User: The target is a bacterial thiamine-binding protein domain-containing protein.

Target sequence: MLFSLAMFPVGGGDSLVEPVSEVIDEIDRSGLPYEVTGMDTVIEGEWDEVMPVIKRAEERLRQKHDRVYMLLAVDDHKGATNRLNQAVRDVEKRLGKPVSR

Starting nanobody, numbered sequentially along the chain: DVQLQESGGGSVQAGGSLTLSCTASGLDVSKYRHGWYRQAPGKERELIATIRRPTYTAYKDSVQGRFIITRDNTGDNTKSTVTLQMNRLKPEDTAVYYCNTYNYSTGDETWGQGTRVTVSS

Predicted starting complex, target first:
């Protein structure tokens, strides 16, 4: 499964670097494959592996912030694995050259 | 409580191979991922290889294609042996290697005592 996650506190300051860094730290500790983009963090794993990690990240933010906002999208494709970079590799194969990430 | 026992460290010439082993007990393997970390002198500890259920593996780019992580369960979900096969070793691979487990449900980690690997040029 692929999980697209955007999670951050609401009503704090202008900077999201520290709260986003805390969320990414929790994901990194899990050892699940992930990629940080400008808009979200994409995580690959099974439901019972990824969802508890996301829950702890939310709880970690709520310890420091009164309100947390989260957008979560899940792509569950039967039999698919190693999907984090598959779309980029498919584009590179079609173009015959590397692309920026 | 999860208990970890590491073995297999030592000294080897560049280009050589070593096999590290980690026996884990007191865990439910469906709720844990196993990992190998390493810490070179003066550097931060880094996660280099993971294995999780059913047979998914992941590697840091610096070891991809050279290191192979495997897990053997004895048919009992409370015990496992995790192996790191290290091939084509380089002096840069010199570090203390740590076996680690991470519980997805709680976020708890358990660490082995560490085993030293020295790669001579």
């Amino acid at each position: 499964m692929l999980f697209s996650l955007a999670m951050f506190p609401v009503g704090g300051g202008d900077s999201l670097v520290e709260p986003v860094s805390e969320v990414i730290d929790e994901i990194d500790r899990s050892g699940l494959p992930y990629e940080v983009t400008g808009m979200d963090t994409v995580i690959e794993g099974e439901w019972d592996e990824v969802m508890p990690v996301i829950k702890r990240a939310e709880e970690r933010l709520r310890q420091k912030h009164d309100r947390v906002y989260m957008l979560l999208a899940v792509d569950d494709h039967k039999g698919a694995t190693n999907r984090l970079n598959q779309a980029v590799r498919d584009v590179e194969k079609r173009l015959g050259k590397p692309v920026s990430r | 409580d999860v208990q970890l026992q590491e073995s297999g460290g030592g000294s080897v010439q560049a280009g050589g191979s070593l096999t590290l082993s980690c026996t884990a007990s007191g865990l439910d393997v469906s709720k844990y991922r196993h990992g190998w970390y390493r810490q070179a002198p003066g550097k931060e500890r880094e996660l280099i290889a993971t294995i999780r259920r059913p047979t998914y593996t992941a590697y840091k780019d610096s070891v991809q294609g050279r290191f192979i992580i495997t897990r053997d369960n004895t048919g009992d979900n409370t015990k496992s042996t995790v192996t790191l096969q290290m091939n084509r070793l380089k002096p840069e691979d010199t570090a203390v290697y740590y076996c680690n487990t991470y519980n997805y449900s709680t976020g708890d980690e358990t660490w082995g005592q560490g085993t030293r690997v020295t790669v001579s040029s």

Structures and outcomes alike are computed, so every change in binding reflects how a model rates the predicted interface, not a measurement.

What does H34T/A58N do to the nanobody in the first round?

Advisor: Neither His34 in CDR1 nor Ala58 in CDR2 has a steady contact with the target. The pair comes out ahead in the prediction and becomes the running best. Asn58 now rests against target Pro33, while Thr34 makes no lasting contact. Target Ser30 also gains packing from binder Tyr104 and loses it from binder Arg33. The longer side chain at 58 may help, but neither mutation can be credited alone.

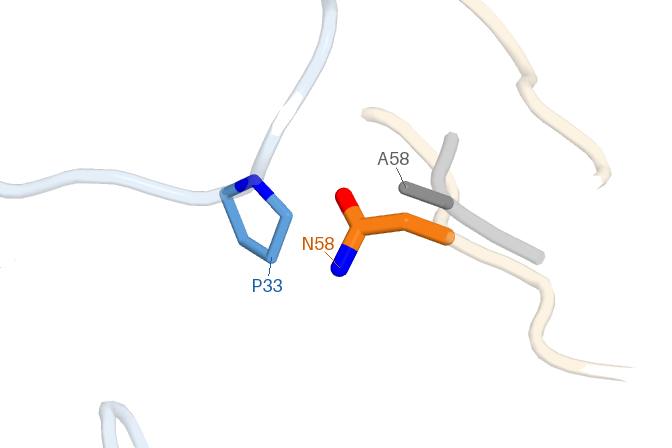
A58N beside target Pro33, with the old side chain in gray, the new one in orange and the target in blue. Each close-up shows one of several predicted models, with close polar atoms joined by dashes; the description keeps to bonds found in a majority of the models.

User: What about Y104R?

Advisor: Tyr104 in CDR3 lies against target Ser30, Leu32 and Glu49, and its backbone hydrogen-bonds to target Arg56. The variant falls far behind the running best in the prediction, and the model cannot place it reliably. Arginine might have paired with Glu49, but it probably cannot replace a flat ring against the hydrophobic Leu32.

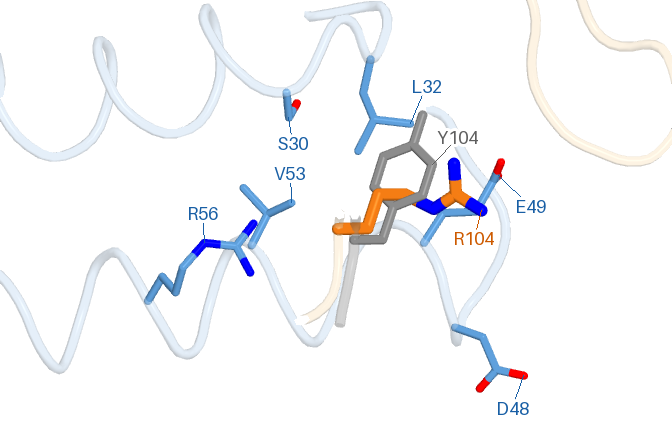
Y104R with target Ser30, Leu32, Glu49 and Arg56.

User: And Y104N?

Advisor: This replaces the same ring beside target Ser30, Leu32 and Glu49. It too comes out far behind, with no dependable binding mode. Asparagine is likely too short and polar to cover that surface.

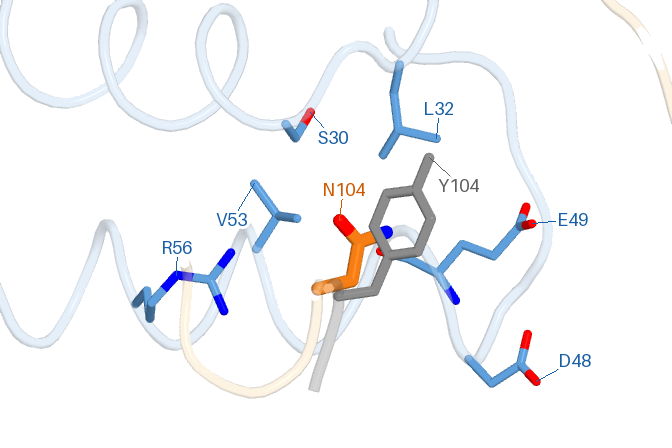
Y104N among target Ser30, Leu32 and Glu49.

User: How does R33G fare?

Advisor: Arg33 in CDR1 hydrogen-bonds to the backbone of target Arg29 and Ser30. The prediction is about level with the running best, so arginine stays. Gly33 makes no steady contact, and binder Tyr104 loses its packing against target Ser30. The arginine's hydrogen bonds seem dispensable in this design.

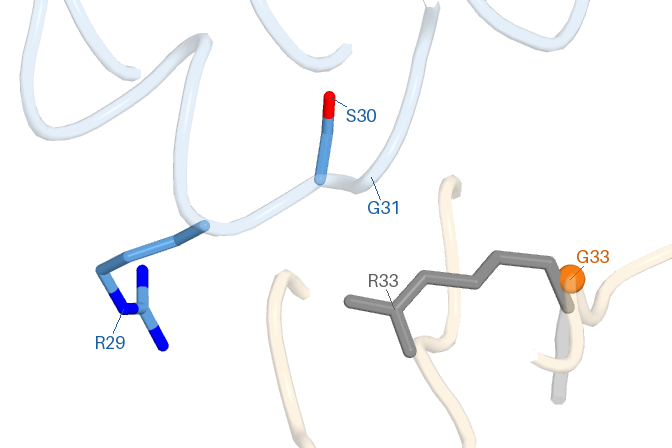
R33G near target Arg29, Ser30 and Gly31.

User: What happens with Y102A?

Advisor: Tyr102 in CDR3 leans on target Arg29 and Ser30 and hydrogen-bonds to target Arg56. Alanine puts the design far behind in the prediction, and no convincing complex emerges. The tyrosine apparently bridges two helical stretches of the target, which a methyl group cannot do.

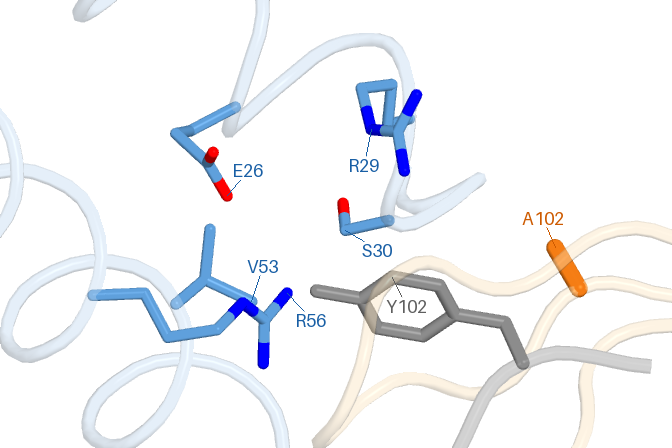
Y102A with target Arg29, Ser30 and Arg56.

User: And R53N?

Advisor: Arg53 in CDR2 only grazes target Asp48 and Glu49. The round is roughly a tie, and the mutation is not kept. Asn53 just brushes Glu49. A positive charge near acidic residues seems to add little when it is so loosely engaged.

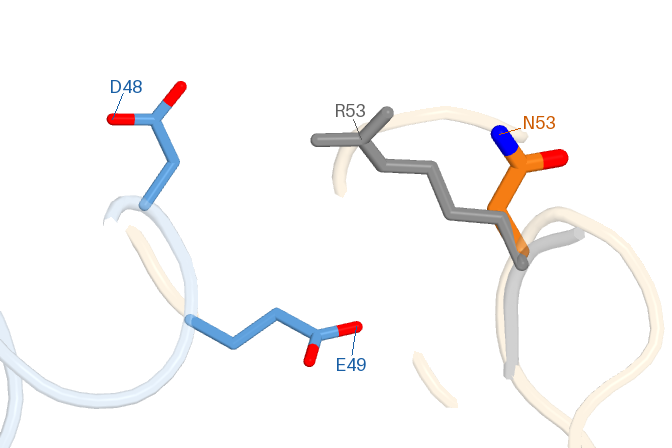
R53N beside target Asp48 and Glu49.

User: What does Y104G do?

Advisor: It removes the binder side chain that meets target Ser30, Leu32 and Glu49. The prediction leaves it far behind, without a trustworthy placement. Glycine could in principle keep the backbone bond to target Arg56, so the loss probably comes from the missing ring, a floppier loop, or both.

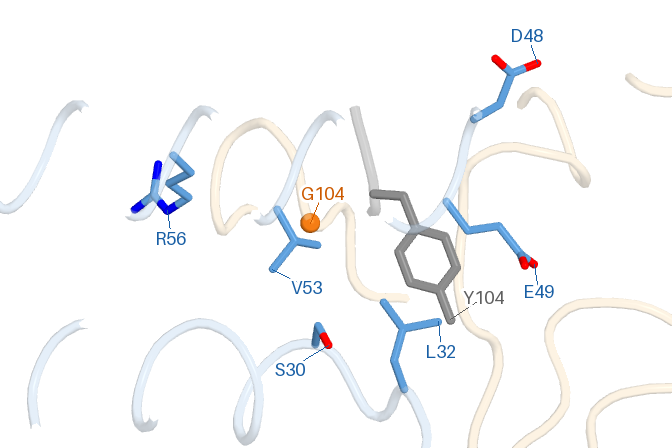
Y104G with target Leu32, Glu49 and Arg56.

User: How about T106E?

Advisor: Thr106 in CDR3 makes only glancing contact with target Arg56. The variant comes out about even, so threonine remains. Glu106 is just as marginal and forms no salt bridge. Placing opposite charges near each other does not ensure that they pair.

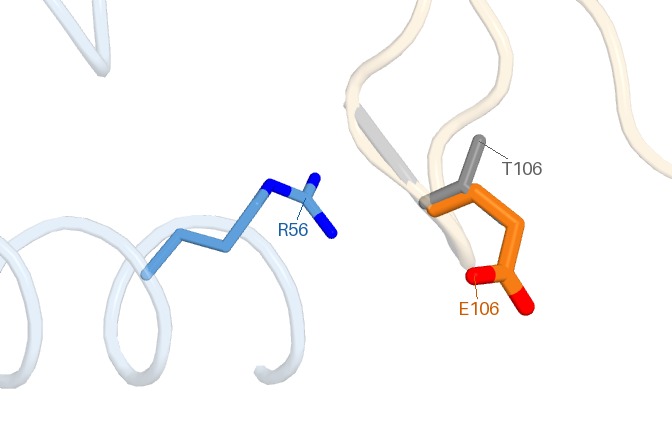
T106E near target Arg56.

User: What about Y102H?

Advisor: Binder Tyr102 contacts target Arg29 and Ser30 and bonds to Arg56. Histidine comes out behind in the prediction. It keeps the Ser30 contact and the Arg56 bond, but trades packing against Arg29 for a hydrogen bond to its backbone. The smaller ring likely covers less of the target, and the added bond does not seem to compensate.

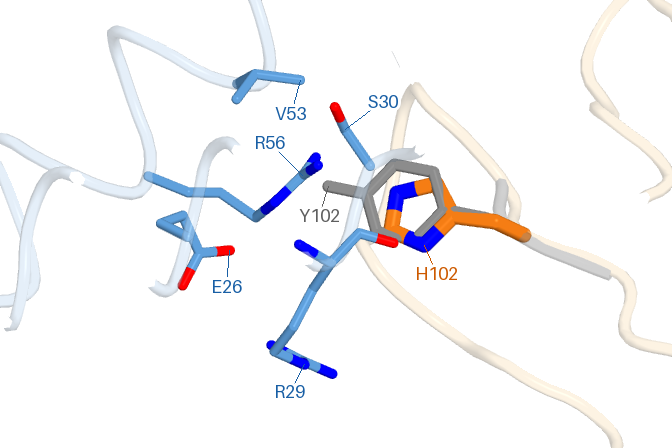
Y102H among target Arg29, Ser30 and Arg56.

User: And S105R?

Advisor: Ser105 in CDR3 hydrogen-bonds to target Arg56 through its backbone. Predicted binding is essentially unchanged, and serine stays. Arg105 makes the same bond, which may be why the side chain matters little. Elsewhere, binder Arg53 gains a salt bridge to target Asp48 and binder Tyr104 bonds to the backbone of target Ser30, while binder Tyr56 leaves target Thr81.

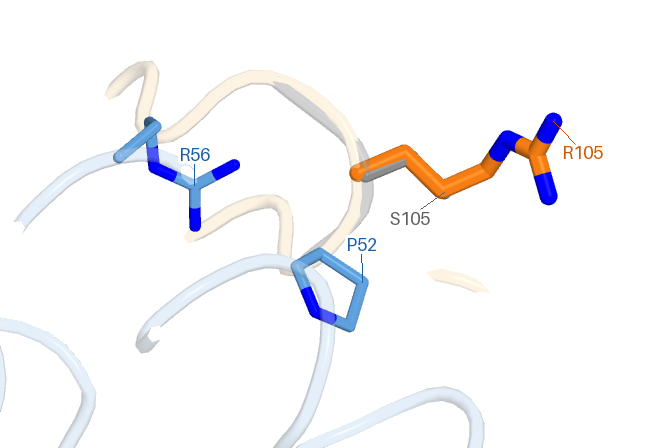
S105R beside target Pro52 and Arg56.

User: What does R53H do?

Advisor: Binder Arg53 sits at the fringe of target Asp48 and Glu49. This variant draws level with the running best and is not carried forward. His53 only skims Glu49. Target Ser30 gains packing from binder Arg33 and a hydrogen bond from binder Tyr104, while binder Tyr56 loses target Thr81. As with asparagine, position 53 looks peripheral.

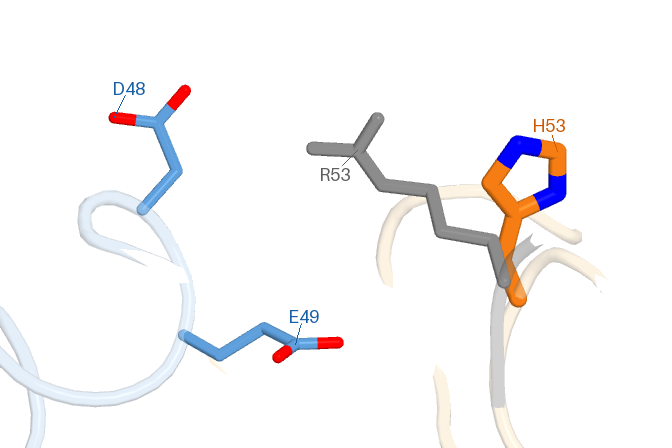
R53H with target Asp48 and Glu49.

User: How does K31L fare?

Advisor: Lys31 in CDR1 has no stable contact with the target. Leucine comes out ahead in the prediction and joins H34T/A58N in the running best. Leu31 settles against target Asp48, and binder Tyr104 gains a hydrogen bond to the backbone of target Ser30. That bond also appears in tied rounds, so the leucine's packing is the likelier cause. Even an acidic residue offers carbon atoms for a nonpolar neighbor to rest on.

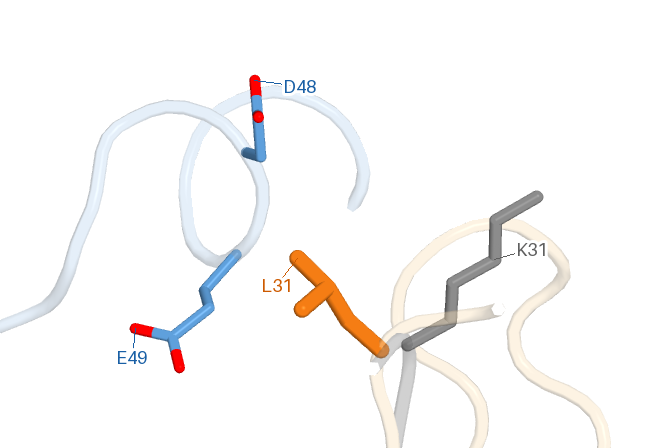
K31L near target Asp48 and Glu49.

User: What about Y104K on that design?

Advisor: Binder Tyr104 now bonds to target Ser30 and Arg56 and lies against Ser30, Leu32 and Glu49. Lysine lands far behind, and the model finds no reliable arrangement for the complex. Like arginine, a flexible charged chain appears to be a poor substitute for the ring.

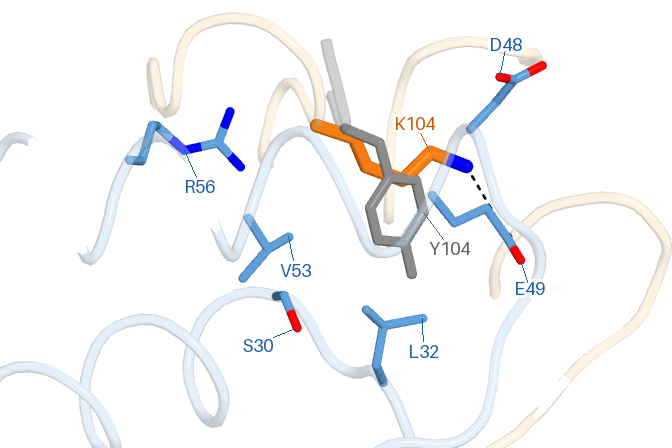
Y104K with target Ser30, Leu32, Glu49 and Arg56.

User: And R33G/Y104W?

Advisor: Binder Arg33 bonds to the backbone of target Arg29 and Ser30 and rests on Ser30, while binder Tyr104 covers target Ser30, Leu32 and Glu49. The pair trails far behind in the prediction and cannot be placed with confidence. Since R33G alone is neutral in an earlier design, tryptophan's bulk is a plausible cause, but this round does not separate the two.

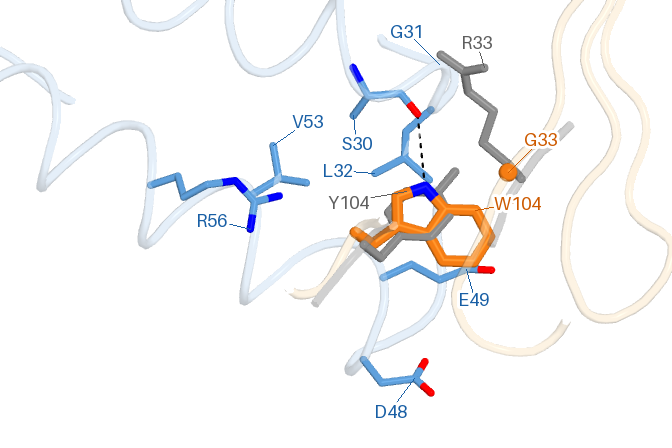
R33G/Y104W among target Ser30, Gly31, Leu32 and Glu49.

User: What happens with G107V?

Advisor: Gly107 in CDR3 makes a backbone hydrogen bond to target Arg29. Valine comes out behind the running best. It loses that bond and instead touches target Pro52 and Arg56. Binder Tyr102, Tyr104 and Ser105 all lose their bonds to target Arg56, although the backbone of binder Thr106 gains one. A branched side chain probably reshapes a loop that relies on glycine's small size and freedom.

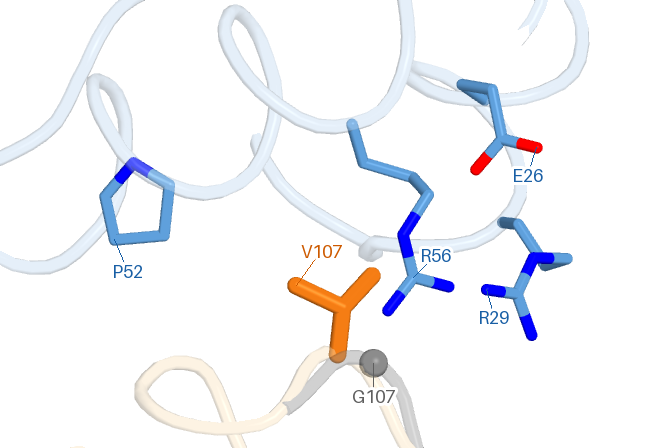
G107V with target Arg29, Pro52 and Arg56.

User: How about Y104F?

Advisor: Binder Tyr104 meets target Ser30, Leu32 and Glu49, with its hydroxyl bonded to the Ser30 backbone and its own backbone to target Arg56. The prediction puts phenylalanine ahead, and it enters the running best. Phe104 gives up Ser30 but keeps the other contacts, and the binder's framework Leu47 now reaches target Gly31. The six-membered ring seems to be what counts, and shedding the hydroxyl may let the nanobody seat itself better.

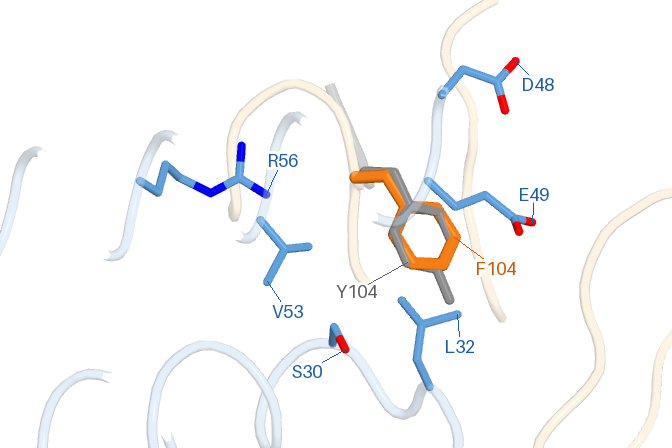
Y104F beside target Ser30, Leu32, Glu49 and Arg56.

User: What does R33K do there?

Advisor: Binder Arg33 still bonds to the backbone of target Arg29 and Ser30. Lysine falls behind in the prediction. It loses those bonds and lies against target Gly31, while binder Phe104 picks up target Ser30. Positive charge alone does not appear to reproduce what arginine's forked tip does.

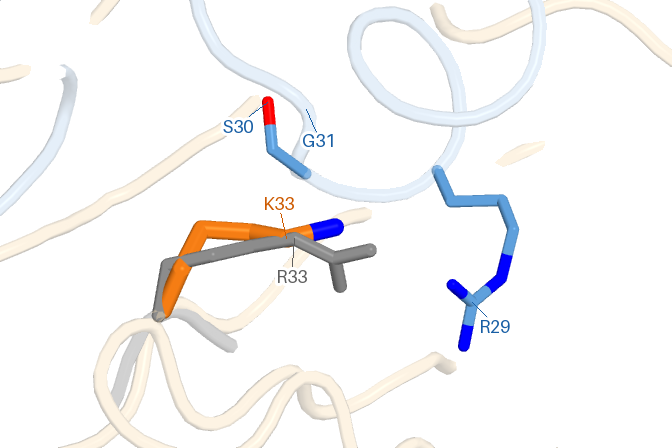
R33K near target Arg29, Ser30 and Gly31.

User: And R33V?

Advisor: This replaces the same arginine, with its bonds to target Arg29 and Ser30. Valine comes out far behind, with no credible binding mode. Lost bonds alone do not explain that, given the earlier tie with glycine. Valine's branching may crowd the site, or the arginine may matter more now that the binder carries Leu31 and Phe104.

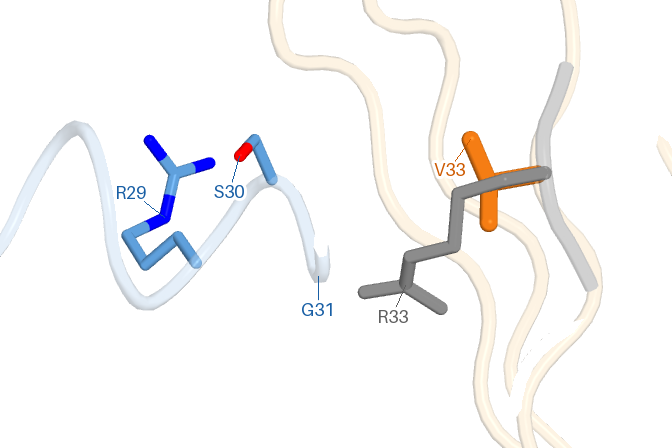
R33V laid onto the earlier design's pose, with target Arg29, Ser30 and Gly31.

User: What about Y102E?

Advisor: Binder Tyr102 rests on target Arg29 and Ser30 and bonds to Arg56. Glutamate drops far behind in the prediction, and its placement is uncertain. Although its charge complements both arginines, it lacks a ring. With histidine costing less than alanine or glutamate, aromatic packing seems to be the main need here.

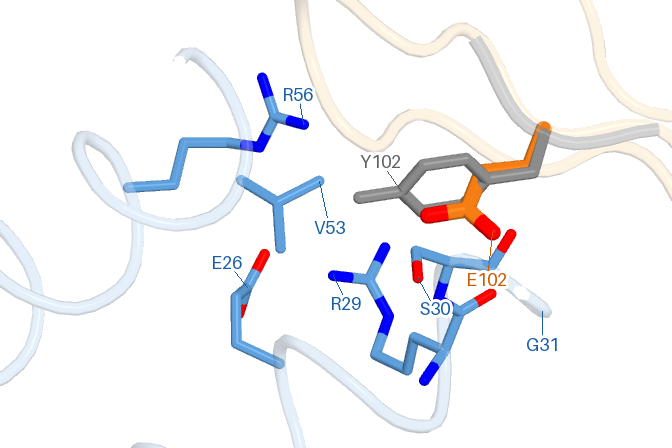
Y102E laid onto the earlier design's pose, with target Arg29, Ser30 and Arg56.

User: Which design is best overall, and what does this target want from a binder?

Advisor: The best carries K31L/H34T/A58N/Y104F. It comes out far ahead of the starting nanobody in the prediction, with a confidently modelled interface.

Its sequence: DVQLQESGGGSVQAGGSLTLSCTASGLDVSLYRTGWYRQAPGKERELIATIRRPTYTNYKDSVQGRFIITRDNTGDNTKSTVTLQMNRLKPEDTAVYYCNTYNFSTGDETWGQGTRVTVSS

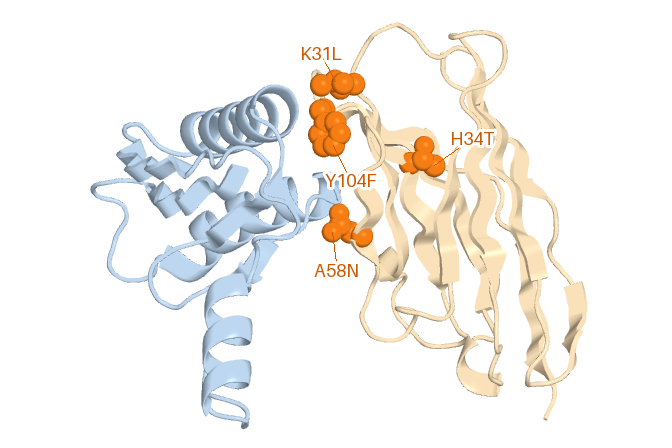
The whole final complex, with the target in pale blue, the binder in pale orange and the side chains that differ from the start as orange spheres.

The predictions favor an interface built around two aromatic residues in CDR3: tyrosine at 102, spanning target Arg29, Ser30 and Arg56, and phenylalanine at 104, against target Leu32 and Glu49. The same loop holds target Arg56 through the backbone of binder Phe104 and Ser105, and target Arg29 through the backbone of binder Gly107 and a salt bridge from binder Glu109. Arginine is the safest choice at binder position 33, where it bonds to the target backbone.

Around this core, the predictions favor binder Leu31 against target Asp48, and binder Asn58 against target Pro33, though Asn58 is only tested together with Thr34. Binder Arg52 touches target Leu32 and forms a salt bridge with Glu49, binder Tyr56 now rests on and bonds to target Glu46, and binder Leu47 meets target Gly31. These three positions and Glu109 are never varied, so their preferences remain open.

Binder positions 53, 105 and 106 accept the mutations tried without predicted gain. The predictions argue against small or charged replacements for either ring, histidine at 102, valine at 107, lysine or valine at 33, and possibly tryptophan at 104. Despite the many charged residues at this site, they favor well-fitted packing and an undisturbed CDR3 backbone over simply adding opposite charges.